The target was a PaaI family thioesterase from Erysipelothrix, with the sequence: METNNSFMQHNGIEIVDVYEDYASTRVNFSNELTNYYGFFHGGVYFTLADSAAGLASRSNGANYVTLNANINFMKAVKSGYIYSKARVMSRTTKICVVNVDIFDDHDQLVNSGTYTMYRIK

The starting binder was a nanobody, numbered sequentially along its chain: QVQLVETGGGLVQPGGSLRLSCTASGYPLIFHETNWVRQAPGKGLEWLSGISQGGGNTYYVDSVKGRFTISRDNAKNTLYLQMNSLQPDDTAVYFCARARLDIKTSGTKYYWGQGTQVTVSS

Structure prediction before any mutation:
Amino acid sequence: METNNSFMQHNGIEIVDVYEDYASTRVNFSNELTNYYGFFHGGVYFTLADSAAGLASRSNGANYVTLNANINFMKAVKSGYIYSKARVMSRTTKICVVNVDIFDDHDQLVNSGTYTMYRIK
Amino acid sequence: QVQLVETGGGLVQPGGSLRLSCTASGYPLIFHETNWVRQAPGKGLEWLSGISQGGGNTYYVDSVKGRFTISRDNAKNTLYLQMNSLQPDDTAVYFCARARLDIKTSGTKYYWGQGTQVTVSS
């Protein structure tokens, strides 16, 4: 089972670590990832966190897709890097709920959300 | 807790074979590149072989190509190093090592096992 994909590679999203019910991802700021105002595009936060939620949910050997996400964008970032910490909060037969926090390069919380992962196999 | 435990070392005569095992706990091996590294007496660490996440690619230093084979059993969460045609200069402590990323530098850090001794002598 491959743990990364072409969309992560294309956007420069790197896997920091994966272990039981946990994953962390990281991305450097670049001009290719900016919104109109020169900050990290909101889609980058989603992709960074969704990739970590996917990795954390799959840590039990099953496959998951994202069913739903609730995301709070708290602080804009225009330099350095951002990184995620994803933790599985609960698992049922079909559902894995993952909390994901994103931090800037000074370890300040800049984004937080809940990712509901649906088991497909 | 992430742990790596190596087994299968021992004493063998020149020309002999050994198979080393590295069993991981706390994470599935398939998420990470994992490597075999050795340290001969009085020497530094020498990278020998690696297997990519997912297992699609294997890599070897030139000195062990054709003699050593890295493989992985995902069901047992175990990495293997088959070592053939062993020579006295293969004597070392053998470690398996799992890479991770340093968040601040984007450089590579490792989790290490305790190592297993391989001694090749006539």

All structures and binding effects described here were inferred by computation, not measured.

The first variant changed binder glycine 26 to glutamate and phenylalanine 31 to tryptophan in CDR1, and isoleucine 103 to valine in CDR3. Gly26 had hydrogen-bonded to the backbone of target Glu20, Phe31 had packed against target Thr3, Val18, Leu55, Arg58 and Ser59, and Ile103 against target Val16, Tyr81 and Tyr83. On this prediction, the edits would make binding much weaker. No reliable pose emerged to explain why, and the starting design remained the template, the best design so far.

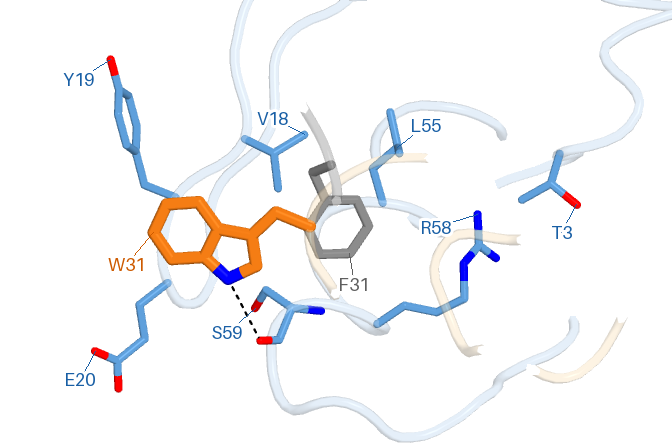
Phenylalanine 31 to tryptophan, with the old side chain gray, the new one orange and target residues including Val18, Leu55 and Arg58 blue. Each close-up shows one of several predicted models, with close polar atoms joined by dashes; the description keeps to bonds found in a majority of the models.

Serine 106 to tryptophan replaced a CDR3 residue that had hydrogen-bonded to target Glu14. The predicted complex was much looser than with the template. The binder could not be placed with confidence; a bulky indole may not fit this polar site.

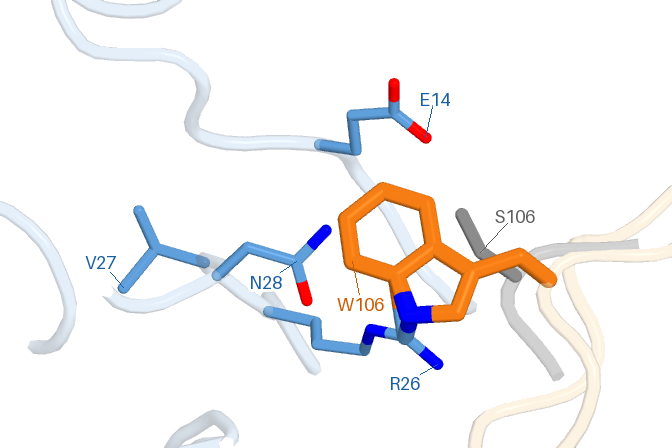
Serine 106 to tryptophan, with target Glu14 and Arg26.

Glycine 26 to lysine was paired with arginine 100 to tyrosine in CDR3. Gly26 had bonded to the backbone of target Glu20, while Arg100 had only grazed target Val16 and Asp17. The pair was predicted to favor complex formation and entered the template. Tyr100 packed against target Asp17, although Lys26 lacked the backbone bond and binder Leu101 left target Arg26. The ring's packing may have outweighed these losses, but the edits were not separated.

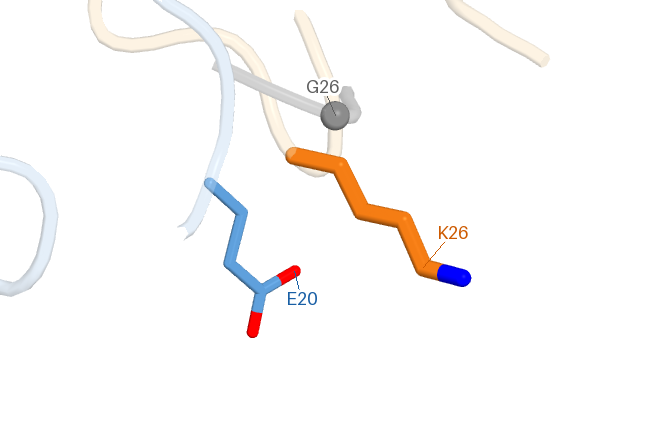
Glycine 26 to lysine, with target Glu20.

The next variant combined proline 28 to aspartate in CDR1 with arginine 98 to serine and tyrosine 100 to serine in CDR3. Pro28 had rested on target Ser59, while target Asp17 had formed a salt bridge with Arg98 and packed against Tyr100. As modelled, the edits would weaken binding greatly. No dependable pose was found, plausibly because the short serines left target Asp17 without those partners.

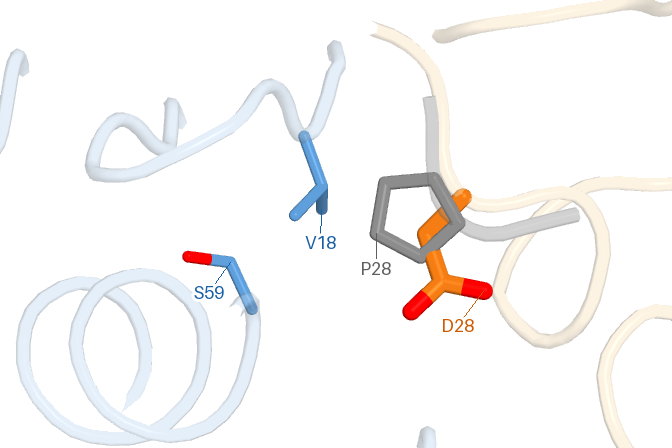
Proline 28 to aspartate, laid onto the earlier design's pose, with target Val18 and Ser59.

Leucine 101 to histidine altered a CDR3 residue that had lain against target strand residues Glu14, Ile15 and Val16 and paired with the Val16 backbone. The computed complex was looser than the template's. His101 kept the backbone hydrogen bond but lost the packing, and binder Phe31 left target Thr3. The polar ring probably covered the strand less well than leucine.

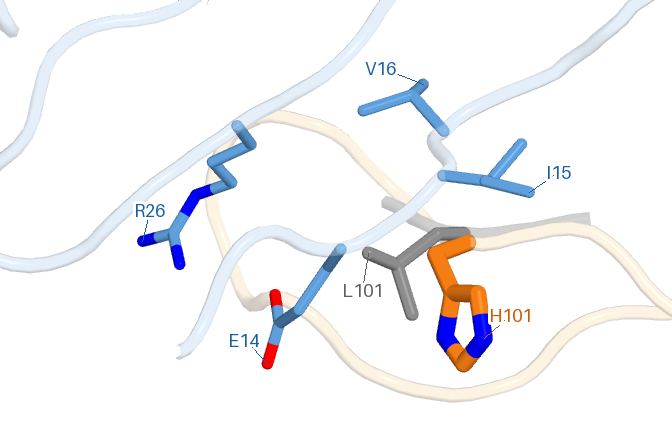
Leucine 101 to histidine, with target Glu14, Ile15, Val16 and Arg26.

Proline 28 to leucine changed a binder residue that had touched Ser59 in a target helix. The edit was expected to favor complex formation and was carried forward. Leu28 packed against target Asn60. Binder Gln53 and Ser106 gained hydrogen bonds to target Thr3 and Arg26, respectively, while binder Phe31 traded target Val18 and Leu55 for Met1, and binder His32 lost its packing on target Asp17. A larger side chain and a freer backbone may have let CDR1 settle differently.

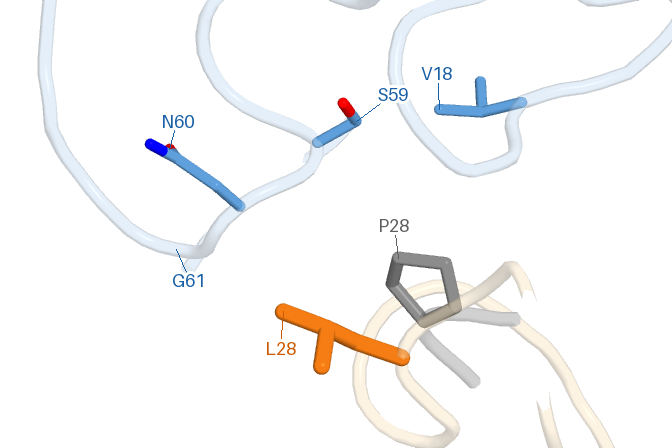
Proline 28 to leucine, with target Val18, Ser59 and Asn60.

Arginine 98 to tyrosine replaced the binder's salt-bridge partner for target Asp17. On this prediction, binding would be much weaker. Tyr98 scarcely reached the aspartate, and binder Leu28 left target Asn60, although binder Phe31 regained target Val18. The likeliest cause was that a neutral ring could not replace the charge pairing.

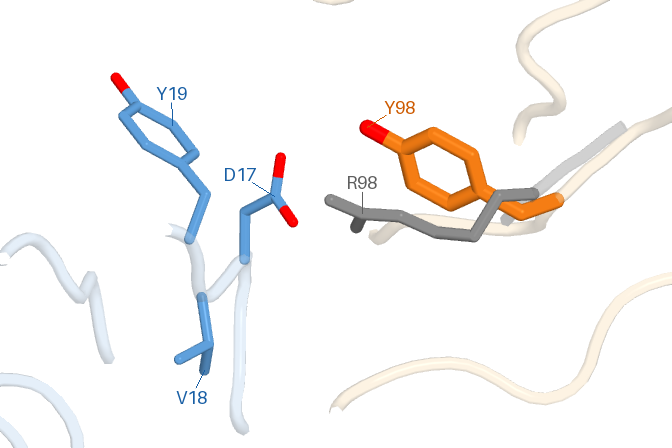
Arginine 98 to tyrosine, with target Asp17, Val18 and Tyr19.

Phenylalanine 31 to tyrosine, tyrosine 100 to phenylalanine and serine 106 to glycine came together. Phe31 had contacted target Met1, Thr3 and Ser59, Tyr100 had covered target Asp17, and Ser106 had hydrogen-bonded to target Glu14 and Arg26. The modelled complex was looser than with the template. Tyr31 packed against target Val18 and Leu55 and bonded to the Arg58 backbone, but Phe100 and Gly106 made only marginal contact. Losing the CDR3 hydroxyls may have cost more than Tyr31 supplied.

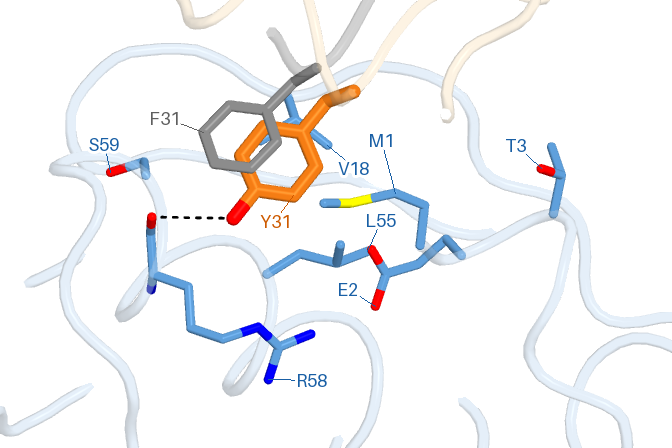
Phenylalanine 31 to tyrosine, with target Thr3, Val18, Leu55 and Arg58.

Another variant joined tyrosine 27 to leucine in CDR1 with glutamine 53 to aspartate and asparagine 57 to isoleucine in CDR2. Tyr27 had leaned on target Tyr19, Gln53 had hydrogen-bonded to target Thr3, and Asn57 had made no lasting contact. The edits were predicted to favor complex formation, and this variant became the template. None of the new residues engaged the target appreciably. However, binder Leu28 shifted from target Asn60 to Val18 and Ser59 and gained a backbone hydrogen bond with Val18, while binder Val2 and Phe31 left target Tyr19 and Ser59, respectively. The benefit was possibly indirect and could not be assigned to one edit.

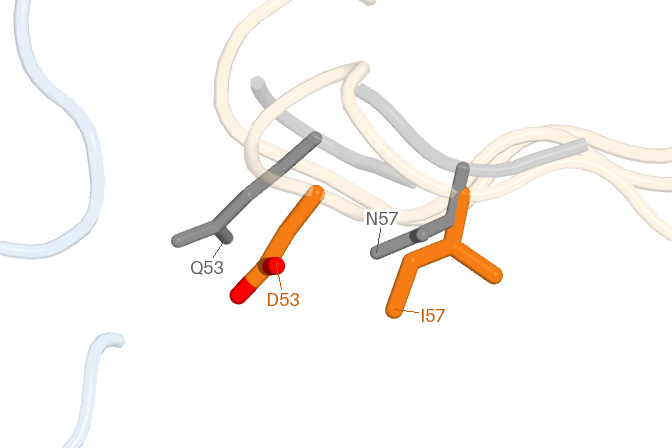
Glutamine 53 to aspartate and asparagine 57 to isoleucine, with the old binder laid onto the new pose and no target residue near enough to draw.

Glycine 54 to histidine in CDR2 accompanied isoleucine 103 to tryptophan. Gly54 had brushed target Thr3, while Ile103 had packed against target Val16, Tyr81 and Tyr83 and bonded through its backbone to target Arg26. As computed, the edits would make binding much weaker. Both positions kept their contacts, and binder Ser106 gained a hydrogen bond to target Arg26, so the contacts did not explain the result.

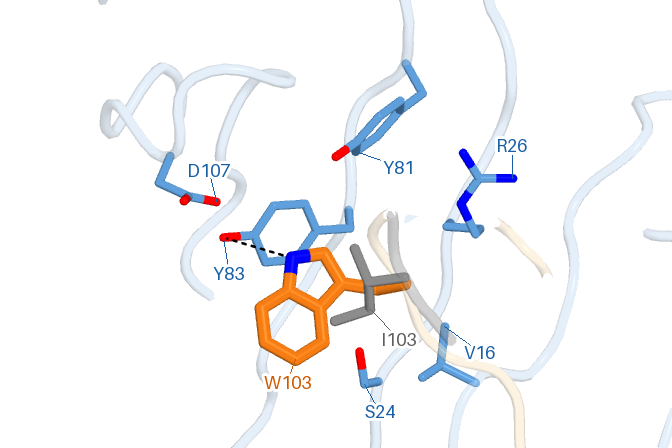
Isoleucine 103 to tryptophan, with target Val16, Arg26, Tyr81 and Tyr83.

Histidine 32 to leucine in CDR1 was combined with aspartate 53 to glutamine and, in CDR3, tyrosine 111 to arginine. His32 had packed against target Asp17 and Val18 and bonded to the Val18 backbone, Asp53 had grazed target Thr3, and Tyr111 had packed against and hydrogen-bonded to target Asp17. The predicted complex was looser than the template's. Gln53 reached target Met1, but Leu32 and Arg111 were largely disengaged, and binder Leu28 and Arg98 lost their bonds to target Val18. This suggested disruption of the polar network along the strand.

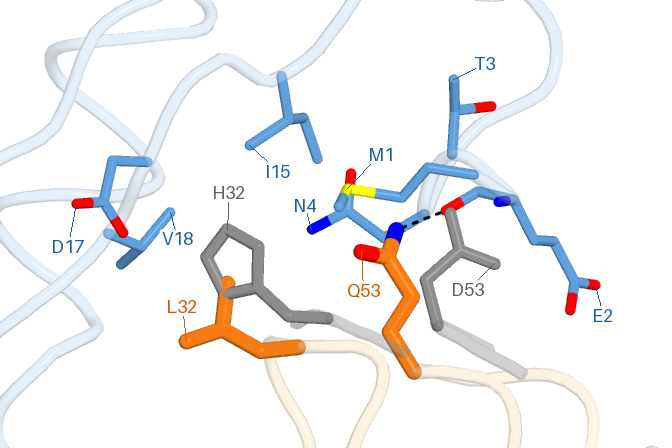
Aspartate 53 to glutamine and histidine 32 to leucine, with target Met1, Thr3, Asp17 and Val18.

Lysine 26 to glycine and leucine 28 to proline, both reversions, came with leucine 101 to isoleucine. In this template, the backbones of Lys26, Leu28 and Leu101 had paired with those of target Glu20, Val18 and Val16, respectively. The edits were expected to disfavor complex formation. Gly26 and Ile101 kept their bonds, but Pro28 did not, and Ile101 no longer packed against target Val16. Proline's lack of an amide hydrogen and isoleucine's different branching could each have contributed.

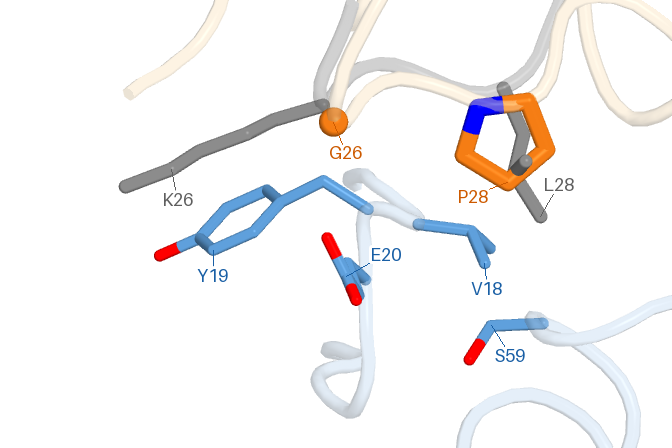
Leucine 28 to proline and lysine 26 to glycine, with target Val18, Tyr19, Glu20 and Ser59.

Tyrosine 100 to valine replaced the binder ring that had lain against target Asp17. On this prediction, the edit would weaken binding. Val100 still touched the aspartate, but binder Leu28 lost its hold on target Val18 and Ser59, while contacts appeared elsewhere with target Tyr19, Glu20 and Arg26. Tyrosine may have helped to orient the binder so that CDR1 could meet the strand.

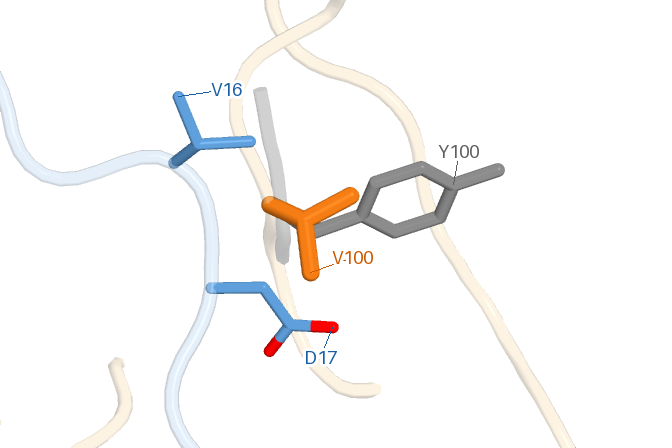
Tyrosine 100 to valine, with target Val16 and Asp17.

Phenylalanine 31 to leucine was paired with aspartate 53 to glutamine. Phe31 had packed against target Thr3, Val18 and Leu55, whereas Asp53 had only skimmed Thr3. The modelled complex was looser than with the template. Gln53 contacted target Met1 and bonded to the Thr3 backbone, but Leu31 packed only against target Ser59, and binder Leu28 came away from target Val18 and Ser59. The smaller side chain at position 31 perhaps left a hydrophobic patch uncovered.

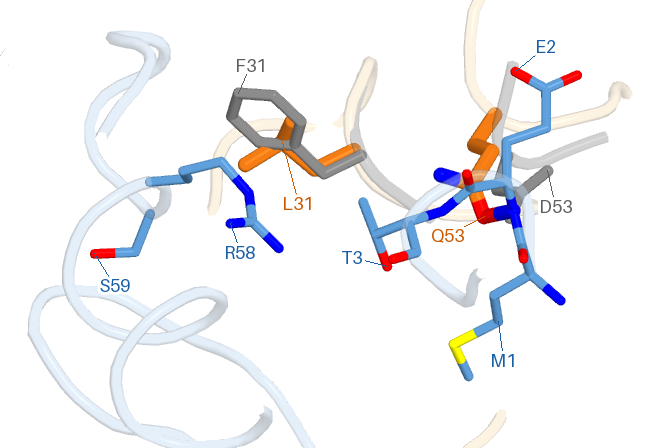
Phenylalanine 31 to leucine and aspartate 53 to glutamine, with the old binder laid onto the new pose beside target Met1, Thr3 and Ser59.

Arginine 98 to phenylalanine and tyrosine 100 to arginine changed binder residues that had both engaged target Asp17, with Arg98 also bonding to the backbone of target Val18. The pair was predicted to strongly disfavor complex formation. The pose was uncertain, but a positive charge at position 100 apparently could not stand in for one at 98.

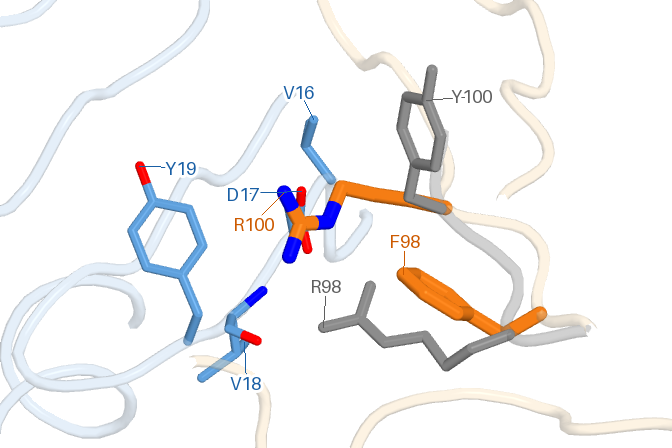
Tyrosine 100 to arginine and arginine 98 to phenylalanine, laid onto the earlier design's pose, with target Asp17 and Val18.

Phenylalanine 31 to methionine and histidine 32 to threonine were joined by lysine 104 to serine in CDR3. Phe31 and His32 had both contacted target Val18 and its surroundings, and Lys104 had formed a salt bridge with Asp107 in a target loop. As computed, binding would be far weaker. No convincing pose remained, and lost ring packing, lost charge or both could have been responsible.

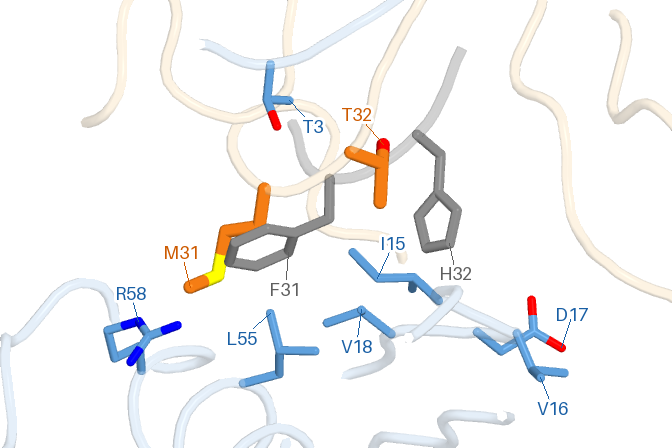
Phenylalanine 31 to methionine and histidine 32 to threonine, with target Thr3, Asp17, Val18 and Leu55.

Isoleucine 30 to histidine in CDR1 accompanied lysine 104 to leucine. Ile30 had made glancing contact with target Thr3, and Lys104 had paired with target Asp107. The predicted complex was much looser than the template's. Its geometry was unresolved, but leucine's inability to form a salt bridge offered a plausible reason.

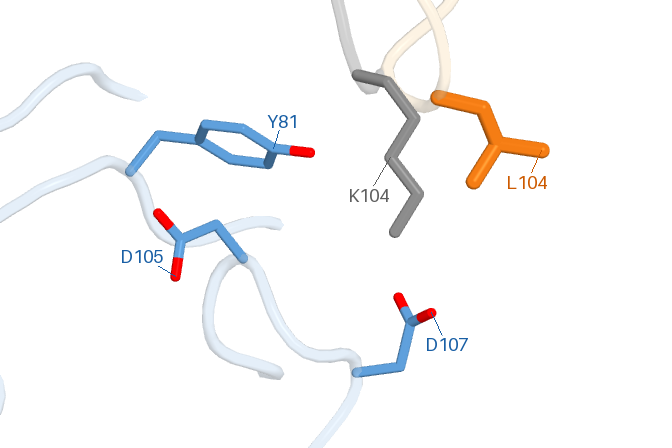
Lysine 104 to leucine, with target Tyr81, Asp105 and Asp107.

Lysine 104 to leucine was also combined with leucine 27 to methionine. Lys104 had bridged to target Asp107, while Leu27 had lightly touched target Val18 and Tyr19. These edits were expected to strongly disfavor complex formation, and no reliable pose emerged. Every variant lacking Lys104 fared similarly, which implicated its charge, although it was never edited alone.

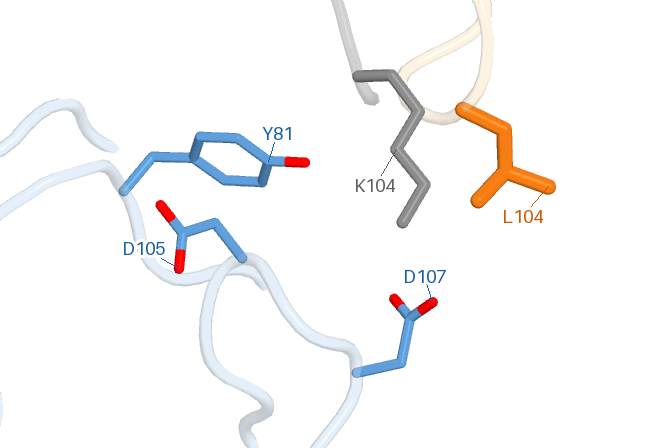
Lysine 104 to leucine, laid onto the earlier design's pose, with target Tyr81, Asp105 and Asp107.

The best design was the ninth variant, which carried glycine 26 to lysine, tyrosine 27 to leucine, proline 28 to leucine, glutamine 53 to aspartate, asparagine 57 to isoleucine and arginine 100 to tyrosine. It was predicted to bind much more strongly than the starting design, with an interface modelled at moderate confidence.

Its sequence was: QVQLVETGGGLVQPGGSLRLSCTASKLLLIFHETNWVRQAPGKGLEWLSGISDGGGITYYVDSVKGRFTISRDNAKNTLYLQMNSLQPDDTAVYFCARAYLDIKTSGTKYYWGQGTQVTVSS

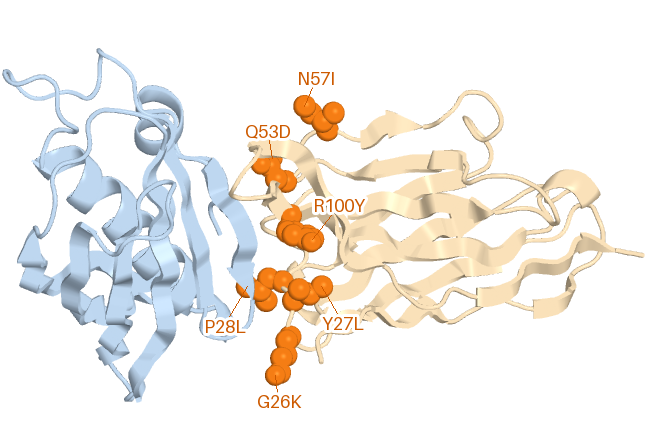
The whole final complex, with the target pale blue, the binder pale orange and side chains that differ from the start as orange spheres.

Overall, the predictions favored a binder that followed the target strand from Glu14 to Tyr19 and the adjoining loop, with the backbones of binder positions 101, 28 and 26 hydrogen-bonded to target Val16, Val18 and Glu20. Target Asp17 was central, surrounded by binder Arg98, His32, Tyr100 and Tyr111. Single edits to the binder supported a positively charged arginine at 98, tyrosine at 100, nonpolar leucines at 28 and 101, and a small polar serine at 106 facing target Glu14.

Less directly, combined edits favored keeping binder Phe31 against target Val18 and Leu55, the hydrogen-bonding rings of binder His32 and Tyr111, binder Ile103 against target Val16, Tyr81 and Tyr83, and binder Lys104 opposite target Asp107. Added CDR2 contacts with the target's N-terminus did not appear to offset losses along the strand. The predictions argued against removing the binder's positive charge at 98 or 104, and against proline at 28, a small side chain at 100, a polar ring at 101 or a bulky residue at 106.